Engineer: The target is nucleoid-associated protein H0X62_14225, and the binder is a 126-residue nanobody, numbered sequentially rather than by an antibody scheme.

Target: MFGDMMGKLQEMKQKMEEIKKRLETITVEAEAGDGAITVTANGNKKIVNVNINEEIAKGDKEELEDLLLVAINRALEKAEKVNEAEMQGAASGFLPPEMGG

Starting design: DVQLVESGGGLVQAGGSLRLSCAASGFTFSNYNMYWGRQAPGKGREWVSGIYVVDDIKAYASSVKGRFTISRDNAKNTLYLQMNNLKPEDTALYYCVKGSPDIGLRVTPAPGQFYWGQGTQVTVSS

Folding the sequences together gives this model.
Amino acid sequence: MFGDMMGKLQEMKQKMEEIKKRLETITVEAEAGDGAITVTANGNKKIVNVNINEEIAKGDKEELEDLLLVAINRALEKAEKVNEAEMQGAASGFLPPEMGG
Amino acid sequence: DVQLVESGGGLVQAGGSLRLSCAASGFTFSNYNMYWGRQAPGKGREWVSGIYVVDDIKAYASSVKGRFTISRDNAKNTLYLQMNNLKPEDTALYYCVKGSPDIGLRVTPAPGQFYWGQGTQVTVSS
């Protein structure tokens, strides 16, 4: 009987959408240059904010670009680890409380 | 058995600060991701912050970023939430939540189980 299989597939799809929605509101932060650059990413691995210290912003362009690359990659690495932890938890049957926002 | 006991809530004026604690027992605290959730009157539960076993990564809902700080003390089996610059919309019952285990731990194929405490009330007056 395919009805039980279809119900389980629909439930899994709904759980995945719920996780993606929650991950959109989860943020992680990374920095470079002792806080000269701060980058914020969300749990769906999207950059959502960049903050650049005034001193570095007025300084050397190549240094700014280098620090931005470091901070962006660090933020995305954190976001990927959070995303993986949440996806693996869901796949293993561990889901956090309902998070509607 | 798993127990999570929240404390530190109270009545505070807007702009004030509170520090929540969650005493955990019945599991190996350091092996699990831990969360704070909250439920405002008449609303569903909202994920607020998490601390992940992987690299001790701290994550926040966008609504509390920059104002709240999550931390854990594995020696005391205690999870913390430092809440600064509180707003009336932060008024809620705050729950400590035992999350999923670290990736390297064995996982049984069973429906997900969420463990949370009774909560601690935070009320922010305008």
């Amino acid at each position: 009987m395919f009805g039980d299989m279809m119900g389980k597939l629909q439930e899994m799809k709904q759980k995945m959408e719920e996780i993606k929605k929650r991950l959109e509101t989860i943020t992680v932060e990374a920095e470079a240059g002792d806080g000269a650059i701060t980058v914020t990413a969300n749990g769906n691995k999207k950059i959502v904010n960049v903050n650049i210290n005034e001193e570095i912003a007025k300084g050397d362009k190549e240094e700014l670009e280098d620090l931005l690359l470091v901070a962006i990659n660090r933020a995305l690495e954190k976001a990927e680890k959070v995303n993986e932890a949440e996806m693996q938890g869901a796949a293993s049957g561990f889901l956090p409380p309902e998070m509607g926002g | 058995d798993v127990q999570l006991v929240e404390s530190g809530g109270g009545l505070v004026q807007a702009g004030g600060s509170l520090r929540l604690s969650c005493a955990a027992s019945g599991f190996t605290f350091s092996n699990y991701n831990m969360y704070w959730g909250r439920q405002a009157p008449g609303k569903g539960r909202e994920w607020v912050s998490g601390i992940y076993v992987v690299d001790d990564i701290k994550a926040y809902a966008s609504s509390v970023k920059g104002r709240f700080t999550i931390s854990r003390d594995n020696a005391k089996n205690t999870l913390y939430l430092q809440m600064n610059n509180l707003k009336p919309e932060d008024t809620a019952l705050y729950y400590c939540v035992k999350g999923s285990p670290d990736i390297g731990l064995r996982v049984t194929p069973a429906p997900g189980q969420f463990y949370w405490g009774q909560g601690t009330q935070v009320t922010v007056s305008s």

How does the design sit?

Analyst: All structures and binding outcomes here are computed, not measured. The binder's CDR2 lies against a target helix running through Lys78, Lys81, Val82 and Glu86, and CDR1's Tyr35 hydrogen-bonds to that glutamate. CDR3 meets target Gln88 and Phe94 through Pro96. In the framework, Trp47 rests on target Arg22, Ile26 and Met99, Tyr60 and Ser62 form backbone hydrogen bonds with Thr27 and Thr25, and Lys65 forms a salt bridge with Glu29.

Engineer: The first step combines Ile57Leu in CDR2 and Ser100Thr in CDR3. The isoleucine touches target Lys78, Lys81 and Val82, the serine Phe94. Where does the variant stand against the start, our baseline?

Analyst: Far behind in predicted binding, with no reliable placement on the target. This step cannot separate the mutations' effects.

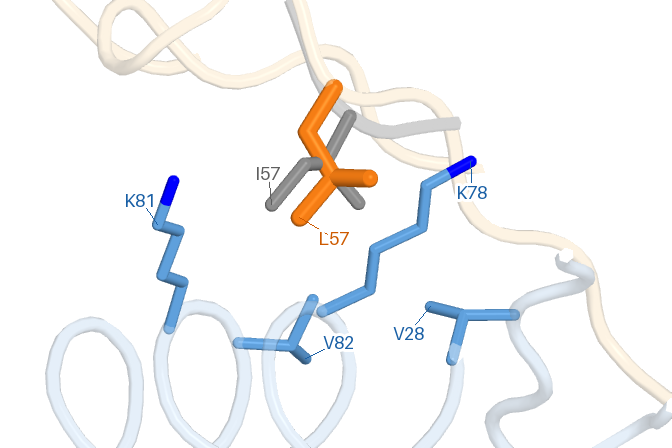
Ile57Leu near target Lys78, Lys81 and Val82, with the old side chain gray, the new one orange and target residues blue. Only one of the repeated predictions is pictured each time, with dashes for its possible hydrogen bonds; a bond that most other predictions lack is treated as absent in the text.

Engineer: Ile103 in CDR3 rests against target Gln88. What's the outcome of Ile103Pro?

Analyst: A predicted improvement, so it enters the baseline. Proline keeps the same contact, and its ring may help by restricting the loop's flexibility.

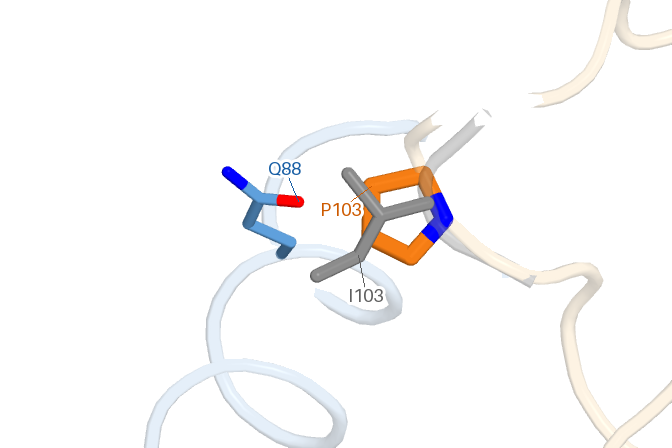
Ile103Pro beside target Gln88.

Engineer: Tyr52 in CDR2 covers target Val82, Ala85 and Glu86, hydrogen-bonding to the glutamate. How should Tyr52Ala rank?

Analyst: Far below the baseline in the predictions, with no dependable pose. Alanine lacks both ring and hydroxyl, so it probably gives up packing and hydrogen bonding together.

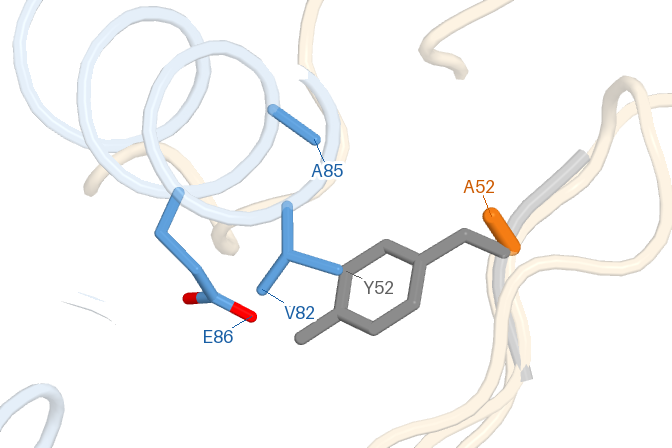
Tyr52Ala laid onto the earlier pose, with target Val82, Ala85 and Glu86.

Engineer: Ser100 and Val107 in CDR3 both touch target Phe94 in the baseline. Would Ser100Leu with Val107Glu help or hurt?

Analyst: Help, by prediction, and both carry forward. Leu100 brushes target Gln88, Gly89 and Ser92, while Glu107 has no lasting contact. Leucine may add nonpolar surface against the helix and glutamate may suit an exposed position, but neither earns the credit alone.

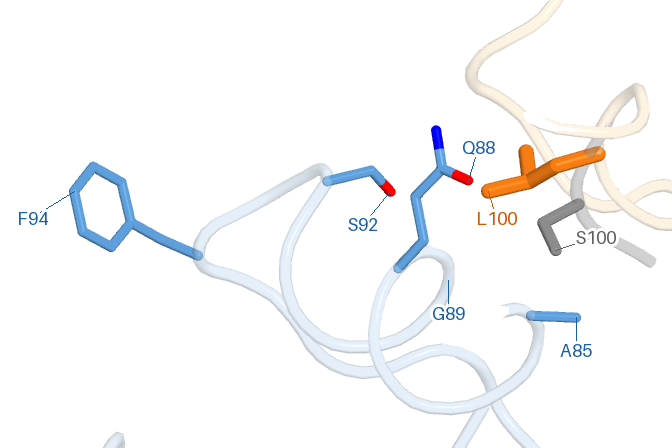
Ser100Leu with target Gln88, Gly89, Ser92 and Phe94.

Engineer: Binder Ile57 now lies against target Lys78 and Lys81. Explain what Ile57Leu does by itself.

Analyst: It impairs modelled binding. Leucine touches target Lys78 and Val82 but leaves Lys81. The two side chains are the same size, so isoleucine's branching near the backbone probably fits this surface better.

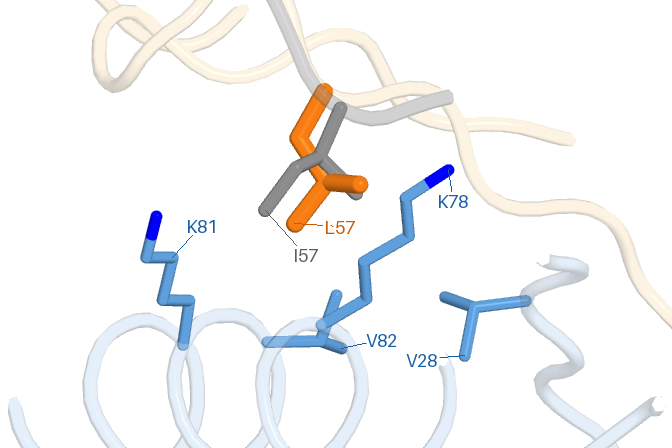
Ile57Leu among target Val28, Lys78, Lys81 and Val82.

Engineer: Binder Tyr52 still bonds to target Glu86, and CDR3's Phe114 now sits on target Gly89. Does Tyr52Pro with Phe114Tyr favor binding or disfavor it?

Analyst: The prediction strongly disfavors it and offers no trustworthy pose. Proline removes the aromatic ring and may distort CDR2, though the effect of Phe114Tyr cannot be separated out.

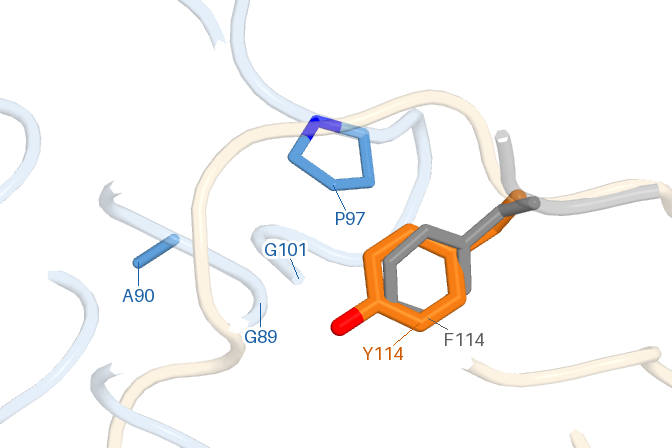
Phe114Tyr laid onto the earlier pose, near target Gly89, Ala90 and Pro97.

Engineer: Val54 in CDR2 leans on target Lys81, and Phe114 on Gly89. Where does Val54Tyr with Phe114Leu stand?

Analyst: Behind the baseline, as computed. Tyr54 keeps the contact with target Lys81 and hydrogen-bonds to Glu77, while Leu114 meets Gly93. However, binder Asp55 loses its salt bridge to Lys81. The bulky tyrosine may disturb that pair, or the smaller leucine may pack less well.

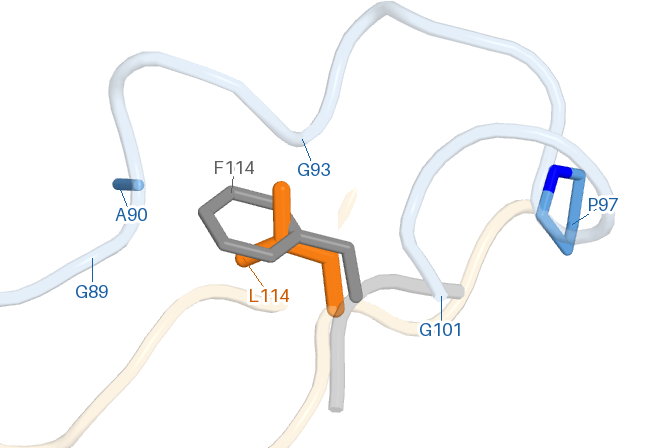
Phe114Leu near target Gly89, Ala90 and Gly93.

Engineer: What's the outcome of Val54Asp alone, replacing that same valine against target Lys81?

Analyst: No meaningful shift in predicted binding, so valine stays. Aspartate keeps the packing and adds a salt bridge to Lys81, but binder Tyr52 stops packing against target Glu86. That loss, or the cost of stripping water from a charge, may cancel the gain.

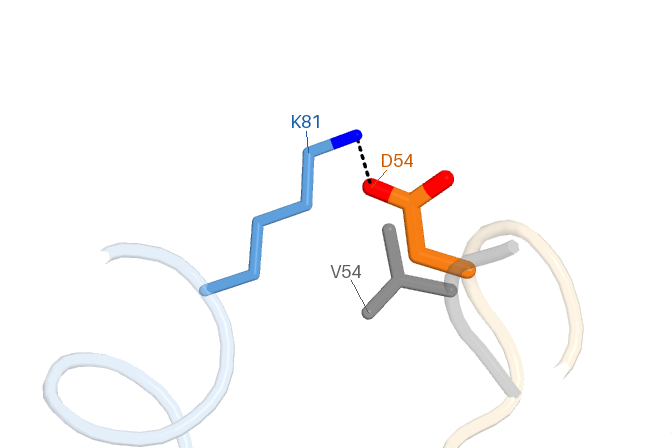
Val54Asp beside target Lys81.

Engineer: How should Tyr52Ala with Gly112Arg rank? The tyrosine covers target Val82, Ala85 and Glu86, while the CDR3 glycine has no regular partner.

Analyst: Far below the baseline, with no reliable modelled pose. Tyr52Ala alone has a similar effect, so the arginine evidently offers no rescue.

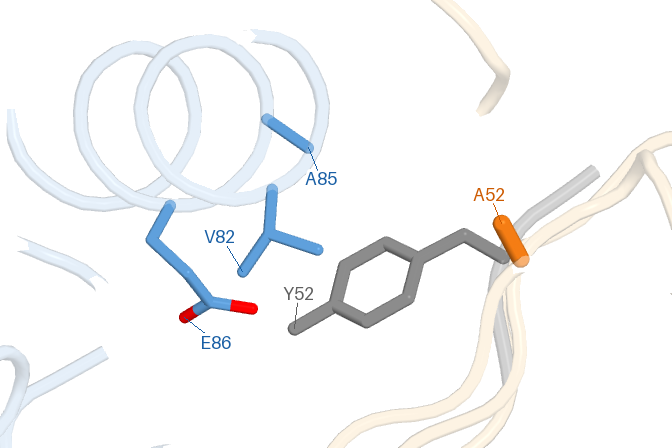
Tyr52Ala placed on the earlier pose beside target Val82, Ala85 and Glu86.

Engineer: Would Tyr52Ile with Pro103Glu help or hurt? They replace that same tyrosine and the proline against target Gln88.

Analyst: Hurt badly, the prediction says, and the placement becomes uncertain. Isoleucine is hydrophobic but cannot supply tyrosine's hydrogen bond, and losing proline may also loosen CDR3.

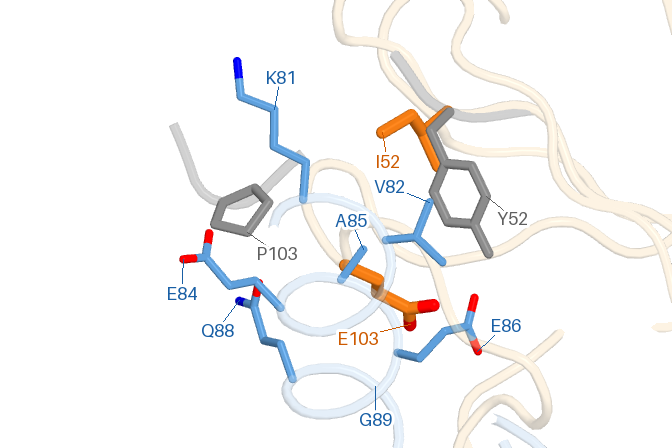
Tyr52Ile and Pro103Glu laid onto the earlier pose, with target Val82, Ala85, Glu86 and Gln88.

Engineer: Asp55 in CDR2 forms the salt bridge with target Lys81, and binder Leu100 grazes Gln88, Gly89 and Ser92. Explain what Asp55Glu with Leu100Phe does.

Analyst: It impairs predicted binding. Phe100 settles on target Gly89, but Glu55 only skims Lys81. The charge is conserved, so the extra length may misplace the carboxylate, although phenylalanine could share the blame.

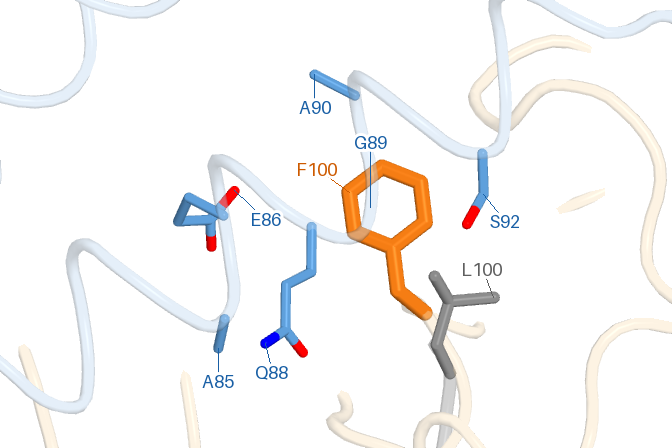
Leu100Phe near target Ala85, Gln88, Gly89 and Ser92.

Engineer: Binder Ile57 contacts target Lys78 and Lys81, while Gly112 has no stable contact. Does Ile57Ala with Gly112Arg favor binding or disfavor it?

Analyst: Strongly disfavors it, as modelled, and the binder shifts. Ala57 brushes target Ile26, Thr27 and Val28, and Arg112 finds no steady partner. Binder Tyr52, Val54 and Asp55 gain contacts with target Ile26, Lys78 and Glu29 respectively, but Tyr35 loses its bond to Glu86, Trp47 its packing on Ile26, and Asp55 its salt bridge. Isoleucine's bulk plausibly keeps CDR2 in register, though the arginine may contribute to the shift.

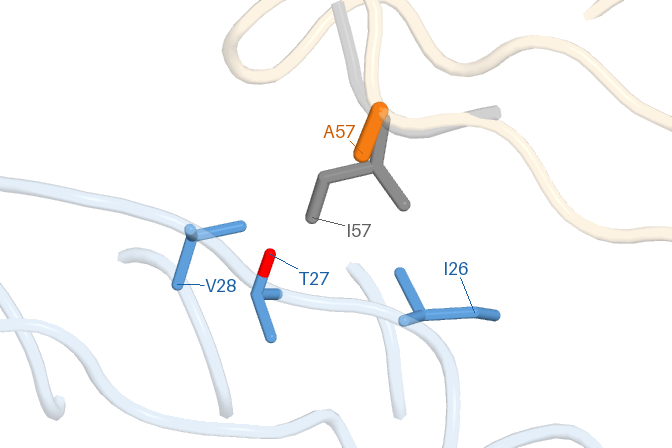
Ile57Ala with the old binder laid onto the new pose, near target Ile26, Thr27 and Val28.

Engineer: Ala59 in CDR2 lightly touches target Ile26, Thr27 and Val28. Where does Ala59Tyr stand?

Analyst: Far behind in predicted binding, without a credible pose. There is probably no room for a ring so close to where binder Tyr60 pairs with the target strand.

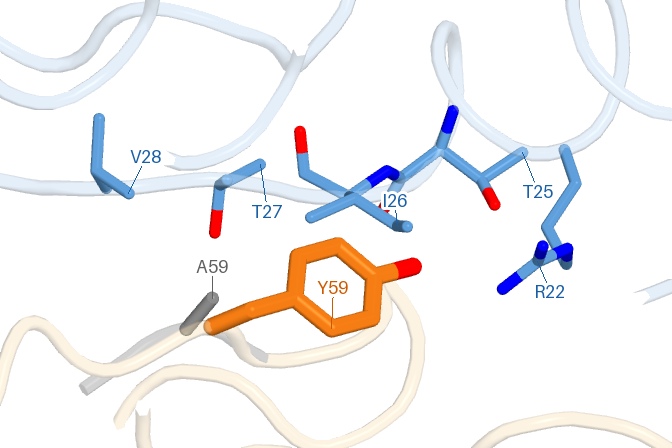
Ala59Tyr laid onto the earlier pose, with target Arg22 and Thr25 through Val28.

Engineer: Pro111 in CDR3 makes no consistent target contact. What's the outcome of Pro111Asp?

Analyst: A computed improvement, and it joins the baseline. Aspartate has no steady partner either, so the contacts don't explain the gain.

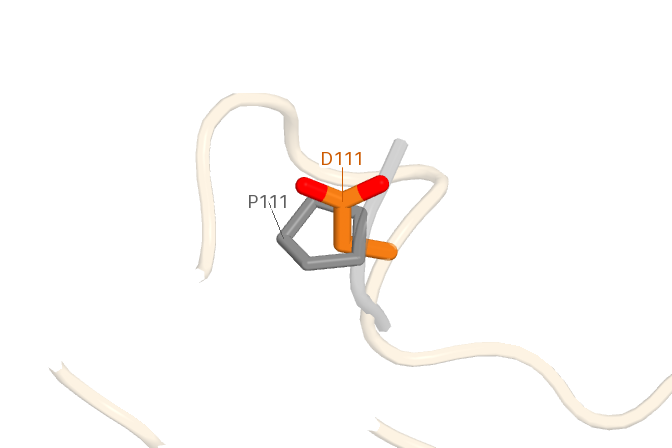
Pro111Asp, with no target residue close enough to draw.

Engineer: How should Tyr52Trp rank, given the tyrosine's packing on target Val82 and Ala85 and its bond to Glu86?

Analyst: Far below the baseline by prediction, with no settled pose. An aromatic ring alone seems insufficient: tryptophan is larger and lacks the hydroxyl, and the site probably needs tyrosine's particular shape and bonding.

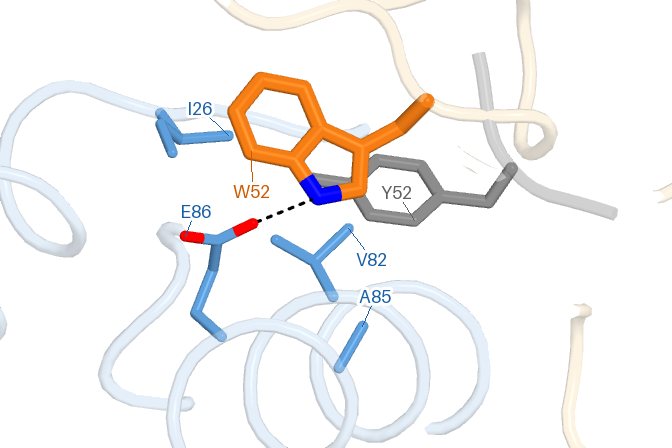
Tyr52Trp among target Ile26, Val82, Ala85 and Glu86.

Engineer: Binder Phe114 still rests on target Gly89. Would Phe114Ile help or hurt?

Analyst: Neither, really, in the predictions, so phenylalanine stays. Isoleucine meets target Phe94 instead, perhaps trading one modest contact for another.

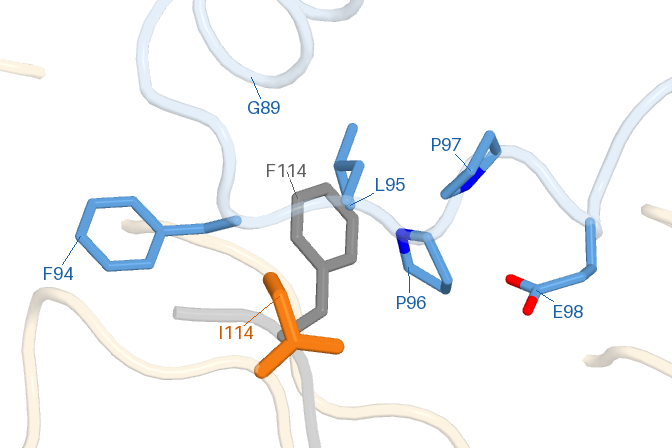
Phe114Ile near target Gly89 and Phe94 through Glu98.

Engineer: Which design comes out best overall?

Analyst: The one carrying Ser100Leu, Ile103Pro, Val107Glu and Pro111Asp. It is predicted to bind far better than the start, with a confidently modelled interface in which Leu100 lies against target Gln88 and Gly89.

Final design: DVQLVESGGGLVQAGGSLRLSCAASGFTFSNYNMYWGRQAPGKGREWVSGIYVVDDIKAYASSVKGRFTISRDNAKNTLYLQMNNLKPEDTALYYCVKGLPDPGLRETPADGQFYWGQGTQVTVSS

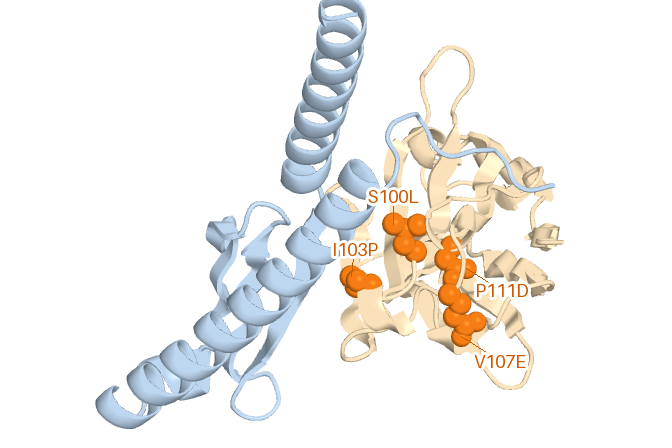
The final complex, with the target pale blue, the binder pale orange and side chains that differ from the start as orange spheres.

Engineer: So what does this target want from a binder?

Analyst: The predictions favor a CDR2 closely fitted to the helix: tyrosine at 52 to cover target Val82 and Ala85 and join Tyr35 in bonding to Glu86, isoleucine at 57 against the lysines, and probably a short acid at 55 for Lys81. Position 54 accepts valine or aspartate. Binder Trp47, Tyr60, Ser62 and Lys65 hold the strand region in the model, though no step tests them.

The predicted gains come from CDR3: proline at 103, aspartate at 111, and leucine at 100 together with glutamate at 107. Position 114 takes either phenylalanine or isoleucine. The predictions argue against replacing Tyr52, reshaping or shrinking Ile57, putting a bulky ring at 59, or adding contacts at the expense of the Asp55 salt bridge.